Scientist: A methionine near the start of the target chain sits in a loop, surrounded by nanobody side chains. The target is a serine hydrolase from Conchiformibius steedae, possibly just one domain.

Its sequence is: MPMFDDGATLLLLDDAAQSQEWMRLWARAYPETWYGCVDAADGLARMQEACAKSHGDLAVVAQGGAAAAVVSWWNNADWRTQQRTKAVIVCAPDDYQHCLQTVRFSCRTAWVCRADHAEIWRSDAEAAGARVLIPAPADAPQARGQWHWGMQLLAEMLDYG

The starting nanobody, numbered sequentially along its chain, is: QVQLVESGGGLVQAGGSLRLSCTASGRTSSIKKMAWFRQAPGKEREFLATVYRPLLPPYYMDSVKGRFTISRDKGKNTVYLQMDSLKPEDTAVYYCTASEGYQGNFDYWGQGTQVTVSS

This is the structural model for those sequences.
């Protein structure tokens, strides 16, 4: 068994209102990455196009207002696309959104929250099949710089062995 | 049970480039991530960059971002560190490391390779 595996195609969905440098850095690092600043209005169609142009496993990472686009996309994805999706990570928006009311993820899904906002999401996230994670302040995603803890989480979620 | 062997170190003039290689052998299927560290004389070991078992974007410390590139060779159990625009302050022993976990410290360390950047 080789020490290194093939990767997933990364679908990186940024908040058009508050984009994050770490997502752009991730997108520049690998060619198997799709990056978009999305809102709920066009996020579904853009994700569907990205999925159609990719092969193999998918990993979806979104932050802030892009969360609703991920949920809409999941609910409209066929079962083959859902099976290809091996991990979903959402950095929760600061303000509560009703996006999780009708979704049930069937893959490993993490809802990453600040400690002071985790409880507004917990019930809905757990009902949707997501695990609520509260990183320490030093490990939390930041608007500037890289997000090391997040990449380690993604690597762990994609490791099935 | 994992052995790491670095190569490619040496003397280079400021502004120059070097490429370090690290080949892993032994029980390599247990490895989850690999990284490069360095230690300059009289200083603490400094983490530089890491790659992961799944193909994912590497992580870099700000001090080397843009100048250093870590990469992996899928199927060859080898990690590289391409070092460009070298400065005298990059002079250090460079260590290849590996971990059996994604979080936490690195379990395996190579013997190190010396990089010396002359001004």
């Amino acid at each position: 068994m080789p020490m290194f595996d093939d990767g997933a195609t990364l679908l990186l969905l940024d908040d058009a209102a508050q984009s994050q440098e770490w997502m752009r850095l991730w997108a520049r690092a690998y060619p198997e990455t799709w990056y978009g600043c999305v809102d709920a209005a066009d996020g579904l169609a853009r994700m569907q196009e990205a999925c159609a142009k990719s092969h193999g496993d998918l990993a979806v990472v979104a932050q802030g207002g892009a969360a609703a686009a991920v949920v809409s996309w999941w609910n409209n994805a066929d079962w083959r696309t859902q099976q290809r999706t091996k991990a979903v990570i959402v950095c929760a928006p600061d303000d509560y959104q009703h996006c999780l009311q009708t979704v049930r993820f069937s893959c490993r899904t993490a809802w990453v929250c600040r400690a002071d906002h985790a409880e507004i999401w917990r019930s809905d996230a757990e009902a949707a099949g997501a695990r609520v994670l509260i990183p320490a302040p030093a490990d939390a995603p930041q608007a500037r710089g890289q997000w090391h803890w997040g990449m380690q989480l993604l690597a762990e979620m994609l490791d099935y062995g | 049970q994992v052995q790491l062997v670095e190569s490619g170190g040496g003397l280079v003039q400021a502004g120059g480039s070097l490429r370090l290689s690290c080949t892993a052998s032994g029980r390599t299927s247990s490895i989850k991530k690999m990284a490069w560290f360095r230690q300059a004389p009289g200083k603490e070991r400094e983490f530089l960059a890491t790659v992961y078992r799944p193909l994912l974007p590497p992580y870099y410390m700000d001090s080397v971002k843009g100048r250093f590139t870590i990469s992996r060779d899928k199927g060859k159990n080898t990690v590289y560190l391409q070092m460009d625009s070298l400065k005298p302050e990059d002079t250090a022993v460079y260590y290849c490391t590996a971990s059996e976990g994604y979080q936490g410290n690195f379990d395996y360390w190579g013997q190190g390779t010396q990089v010396t950047v002359s001004s």

How do they meet?

Colleague: All the structures and binding effects here are computed predictions, not measurements. That methionine, the target's M3, and its neighbor F4 nestle against the binder's CDR1, CDR2 and framework. CDR2 also spans the target's surface around Y30 and its helix from H148 to L158, which CDR3 touches too. Each candidate mutates the current lead, initially this starting design, and is compared with it.

Scientist: What about Y52->R in CDR2 with Q103->M in CDR3?

Colleague: Y52 hydrogen-bonds to the target's H148 and rests on M151, Q152 and A155, while Q103 hydrogen-bonds to Q152. Predicted binding is far weaker, and no reliable pose emerges. Arginine may be a poor substitute for a ring against that helix, but either mutation could be responsible.

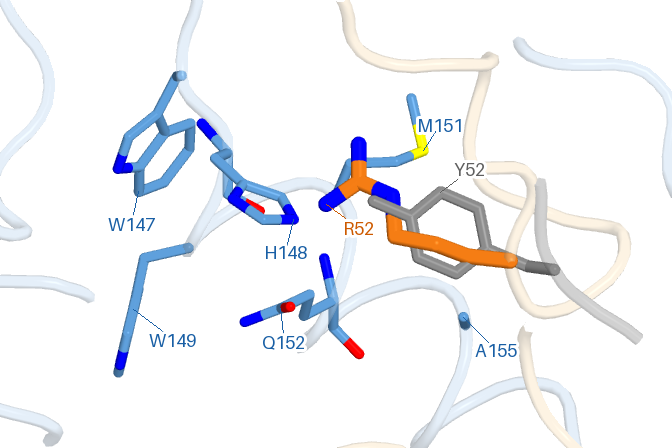
Y52->R overlaid on the earlier pose near H148, M151, Q152 and A155, with the old side chain gray, the new one orange and target residues blue. Throughout, dashed lines are the polar contacts of just the one model drawn; only those that persist from model to model count as bonds in the text.

Scientist: And L56->G with P57->G, both in CDR2?

Colleague: L56 contacts the target's L10, M151, L154, A155 and L158; P57 contacts L10, W26, A29, Y30 and M151. The candidate scores far below the current lead, with its placement uncertain. Glycines probably strip away hydrophobic packing and loosen the loop.

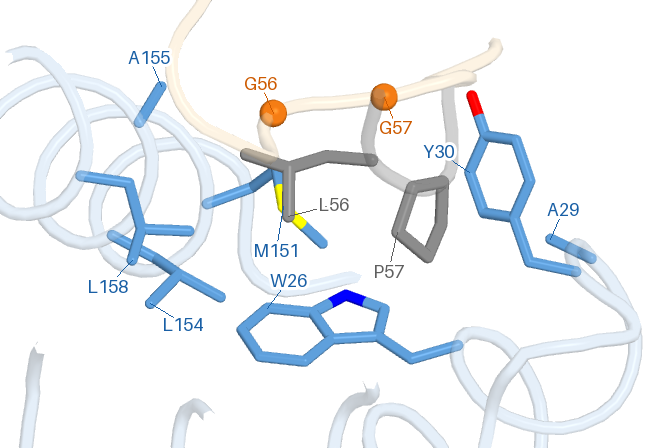
L56->G and P57->G overlaid on the earlier pose near the target's W26, Y30, M151 and L154.

Scientist: How does S29->F in CDR1 fare with Y52->T?

Colleague: S29 only grazes the target's M1, while Y52 lies against the helix. The modelled interface deteriorates sharply, leaving no dependable pose. Threonine likely cannot cover what the ring does, though the added bulk at 29 may also matter.

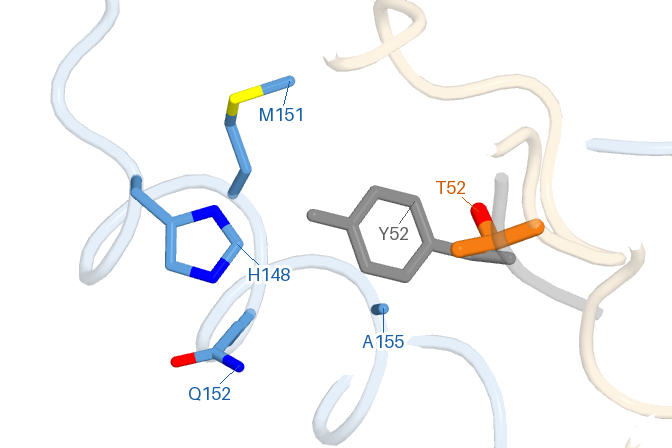
Y52->T near the target's H148, M151, Q152 and A155.

Scientist: What happens with T28->V in CDR1 and E100->L in CDR3?

Colleague: T28 rests on the target's M3, and E100 has no lasting contact. Predicted binding is stronger, so this becomes the current lead. V28 still meets M3, and L100 makes no steady contact either. The binder's S29 now packs against M1, and its L55 gains a backbone hydrogen bond to Y30. Valine may suit a greasy methionine better, but the mutations' effects cannot be separated.

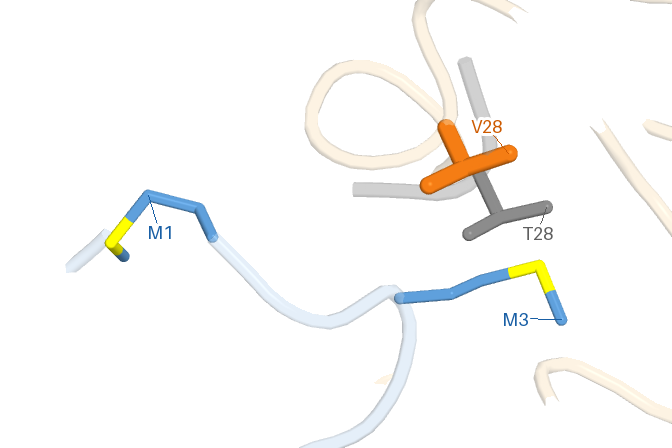
T28->V beside the target's M1 and M3.

Scientist: What does L56->P do alone?

Colleague: The leucine reaches the target's L10, M151, L154, A155 and L158. With proline, the modelled interaction gets weaker. P56 keeps only M151 and A155, and despite some gains elsewhere, the binder's P57 loses M151 and L55 loses its bond to Y30. The shorter side chain seems to leave the hydrophobic patch underfilled.

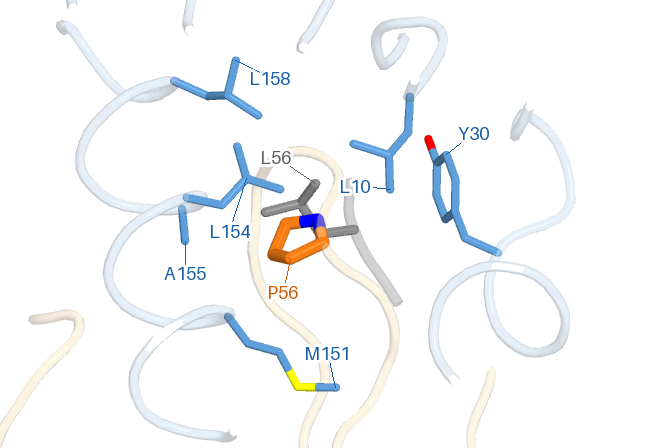
L56->P near the target's L10, M151, L154, A155 and L158.

Scientist: Take R53->Y with Y59->T, both in CDR2.

Colleague: R53 forms salt bridges with the target's D5 and D159, and hydrogen-bonds to the backbone of P2, M3 and D5. Y59 lies on Q146 and H148. This scores far below the current lead, without a trustworthy pose. Losing the positive charge is a plausible cause, as is losing the ring at 59.

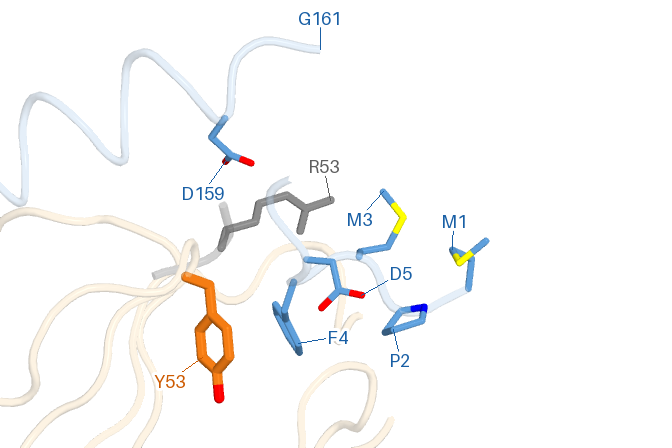
R53->Y near the target's P2, M3, D5 and D159.

Scientist: And R53->G by itself?

Colleague: That removes the side chain linking the target's opening loop to D159. Predicted binding is much weaker, and the binder has no convincing placement. The effect belongs to position 53 alone, suggesting that arginine anchors this acidic region, although glycine's flexibility could contribute.

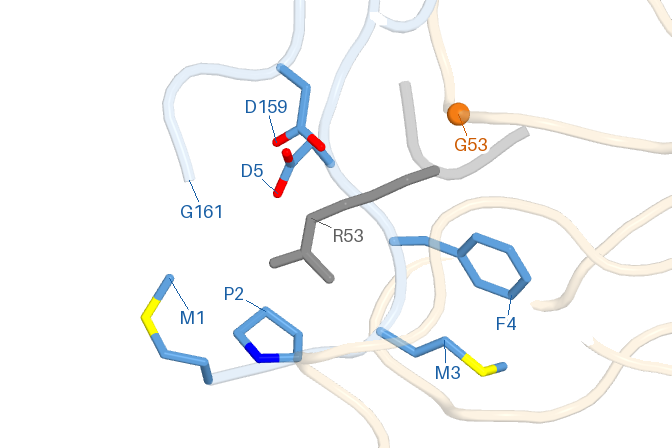
R53->G overlaid on the earlier pose near the target's P2, M3, D5 and D159.

Scientist: What about L55->F in CDR2 with Y102->F in CDR3?

Colleague: L55 touches the target's G7 and Y30. Y102 lies on A155, E156 and D159, hydrogen-bonding to D159. The modelled interface deteriorates greatly. F55 adds P31, but F102 lacks the hydroxyl for that bond, and the binder's L56 and P57 both lose M151, though Y59 gains it. The missing bond or a displaced loop could explain the drop.

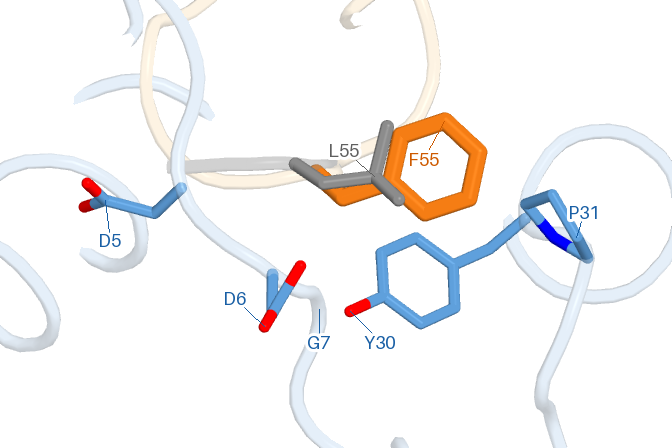
L55->F near the target's G7, Y30 and P31.

Scientist: How about P54->Y in CDR2?

Colleague: P54 sits against the target's A155 and L158. The modelled interaction gets far weaker. Tyrosine keeps L158 but leaves A155, reaching toward D5, G7 and A8. I infer that a compact proline fits the helix and shapes the loop in a way the large ring cannot.

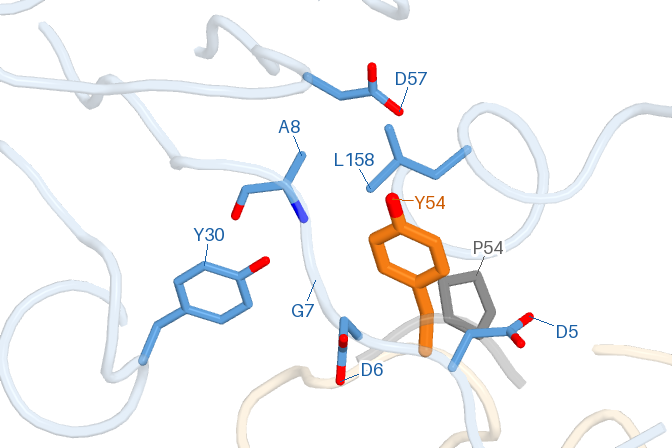
P54->Y near the target's D5, G7, A8 and L158.

Scientist: What does Q103->F do?

Colleague: Q103 touches and hydrogen-bonds to the target's Q152. This candidate scores far above the current lead and replaces it. F103 gives up the bond but packs against W149, Q152 and L153. Covering the tryptophan and leucine with a nonpolar ring probably outweighs the lost polar contact.

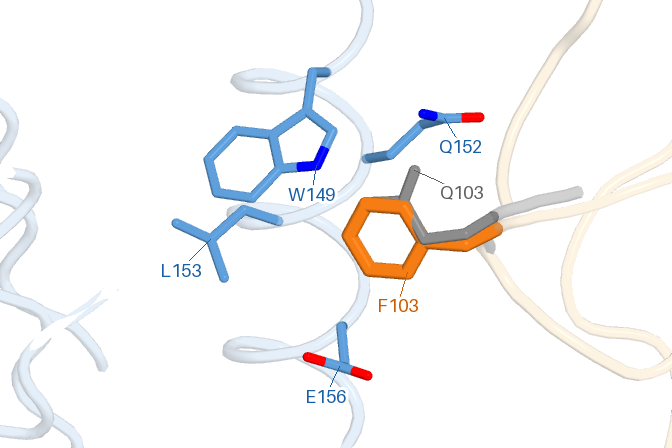
Q103->F near the target's W149, Q152, L153 and E156.

Scientist: With F103 in place, what about L56->P?

Colleague: Here L56 contacts the target's M151, L154 and A155. Predicted binding is far weaker. P56 retains only A155. The binder's L55 picks up A8 and L158, and Y59 picks up M151, but these apparently fail to replace the leucine's packing.

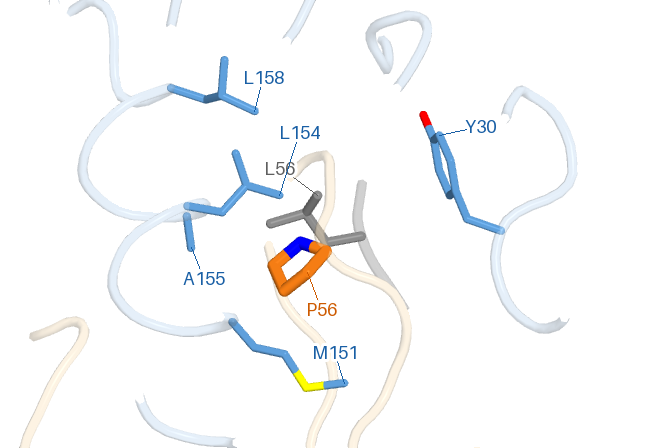
L56->P near the target's M151, L154 and A155.

Scientist: And Y52->H with L55->F?

Colleague: Y52 covers the target's M151, Q152 and A155, while L55 rests on Y30 and bonds to it through the backbone. The modelled interface deteriorates badly. H52 loses Q152, and F55 trades the Y30 bond for a backbone bond with D5. A smaller ring may cover the helix less well, or phenylalanine may shift the loop.

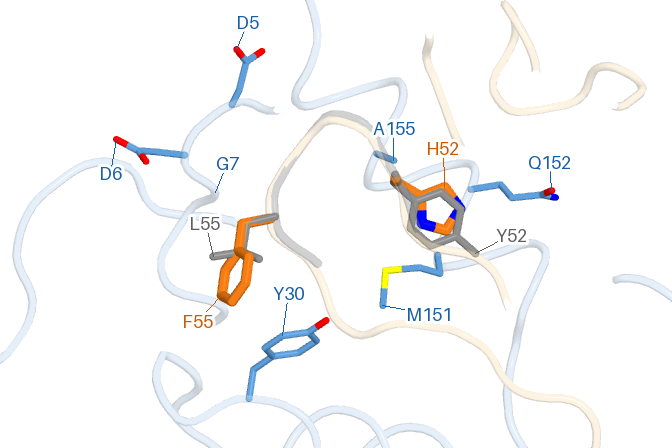
Y52->H and L55->F near the target's D5, Y30, M151, Q152 and A155.

Scientist: How do R53->K and F103->Y fare together?

Colleague: R53 holds the target's M3 and D5, and F103 covers W149, Q152 and L153. The pair scores far below the current lead. K53 makes no lasting contact, Y103 touches only E156, and the binder's K33 loses its bond to Q152. Lysine keeps the charge without arginine's spread of hydrogen-bond donors, and tyrosine adds a hydroxyl at a nonpolar patch. Either might unseat the binder.

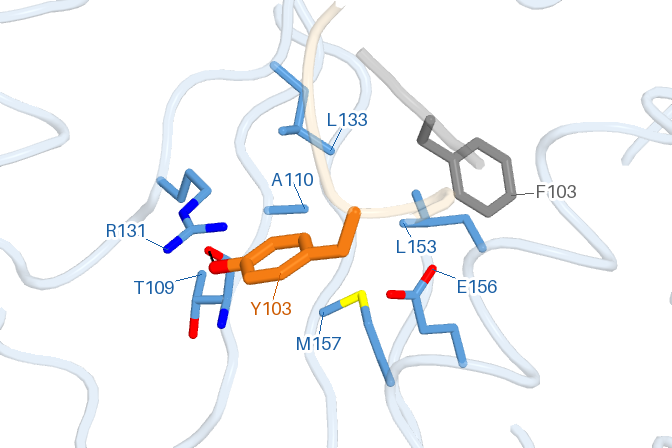
F103->Y near the target's L153, E156 and M157, with the old binder overlaid on the new pose.

Scientist: What about L55->F with F103->I?

Colleague: L55 lies on the target's Y30, and F103 spans W149, Q152 and L153. The modelled interaction gets much weaker. F55 keeps Y30 and adds G7, while I103 touches only Q152. Isoleucine appears to lack the ring's reach, though F55 may share the blame.

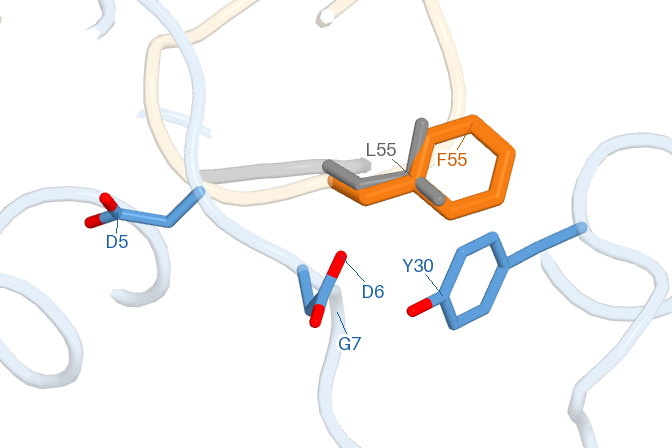
L55->F near the target's G7 and Y30.

Scientist: Take S29->N with Y59->L.

Colleague: S29 brushes the target's M1 and P2, and Y59 contacts Q146 and H148. Predicted binding is much weaker. N29 stays just as peripheral, while L59 keeps H148 but loses Q146. That points tentatively to a need for the broad ring at 59.

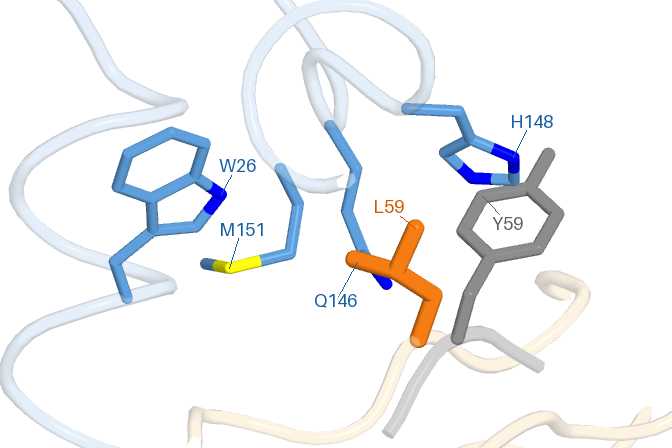
Y59->L near the target's Q146, H148 and M151.

Scientist: And Y59->D with Y102->L?

Colleague: Y59 rests on the target's Q146 and H148; Y102 rests on A155 and E156 and bonds to D159. The modelled interface deteriorates severely, and the pose becomes uncertain. Removing both rings plausibly costs packing at both ends of the helix, in unknown shares.

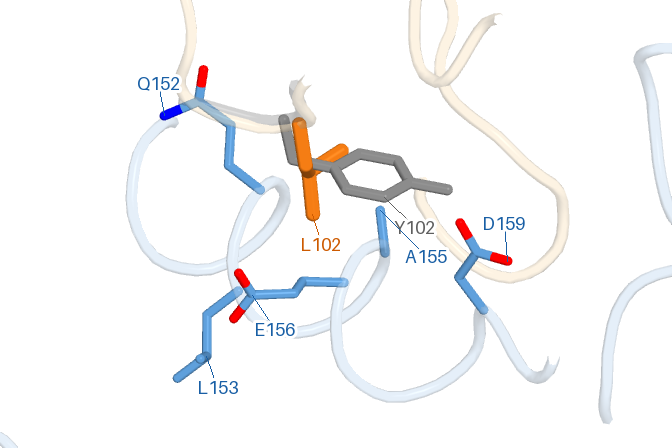
Y102->L overlaid on the earlier pose near the target's A155, E156 and D159.

Scientist: What happens with V28->S and L55->F?

Colleague: V28 packs against the target's M3, and L55 against Y30. This scores below the current lead. S28 merely skims M1 and M3, while F55 keeps Y30 and adds D6 and a backbone bond with D5. Reduced packing on M3 may contribute, but F55's added contacts do not explain a decline.

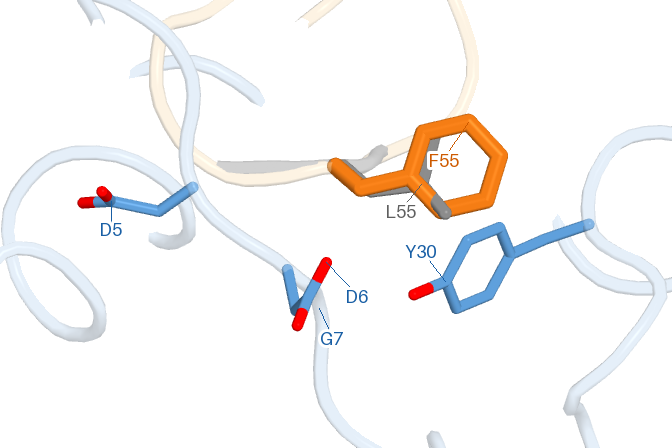
L55->F near the target's D5, D6 and Y30.

Scientist: How about L56->P with P57->M?

Colleague: L56 contacts the target's M151, L154 and A155, and P57 contacts A29, Y30 and M151. Predicted binding is stronger, making this the current lead. The loop rearranges: P56 moves onto Y30 and P31, L55 takes over M151, L154 and A155, and M57 adds W26 to the old proline's contacts. The binder's F47 and Y52 gain packing on H148, though K33 loses its bond to Q152. Since L56->P alone scores far below the same lead, methionine seems to enable an arrangement that keeps the hydrophobic patch filled. P57->M alone is untested.

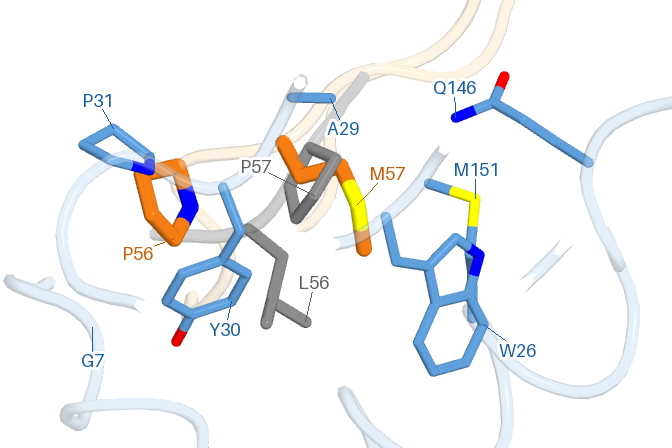
L56->P and P57->M near the target's W26, A29, Y30, P31 and M151.

Scientist: Which design is best overall?

Colleague: That one, carrying T28->V, L56->P, P57->M, E100->L and Q103->F. It scores far above the start, with a confidently predicted interface.

Its sequence is: QVQLVESGGGLVQAGGSLRLSCTASGRVSSIKKMAWFRQAPGKEREFLATVYRPLPMPYYMDSVKGRFTISRDKGKNTVYLQMDSLKPEDTAVYYCTASLGYFGNFDYWGQGTQVTVSS

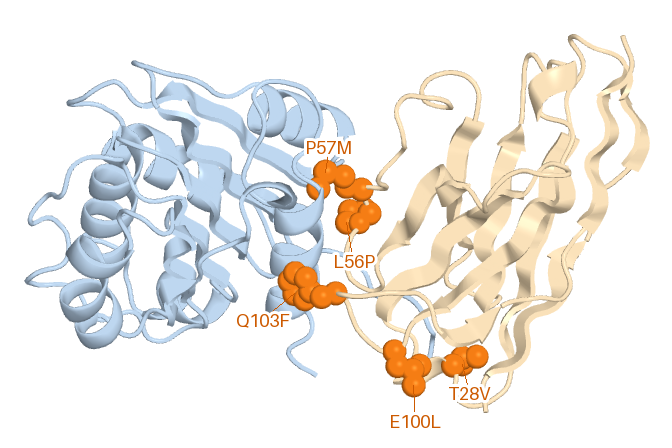
The whole final complex, with the target pale blue, the binder pale orange and side chains that differ from the start as orange spheres.

Scientist: So what does this target want from a binder?

Colleague: The predictions favor nonpolar cover for its hydrophobic patches and specific polar partners for its aspartates. The binder's A24, I31, M34, V51 and V79 cradle the target's M3 and F4, while K32 and K74 pair with D159 and D6, although none of those binder positions is varied here. The clearest preferences are arginine at 53 for D5 and the nearby backbone, compact proline at 54 against A155 and L158, and phenylalanine at 103 over W149 and L153.

Binder positions 55 to 57 work as a unit, with leucine, proline and methionine covering the target from W26 and Y30 across to M151 and L154. Tyrosines at 52, 59 and 102 line the helix and look worth keeping, though that evidence comes from paired mutations.

The predictions argue against removing side chains from CDR2, putting a large ring at 54, or placing prolines at both 56 and 57. They also give no support to phenylalanine at 55, which appears only in lower-scoring pairs, or to assuming that a similar residue can stand in for R53 or F103.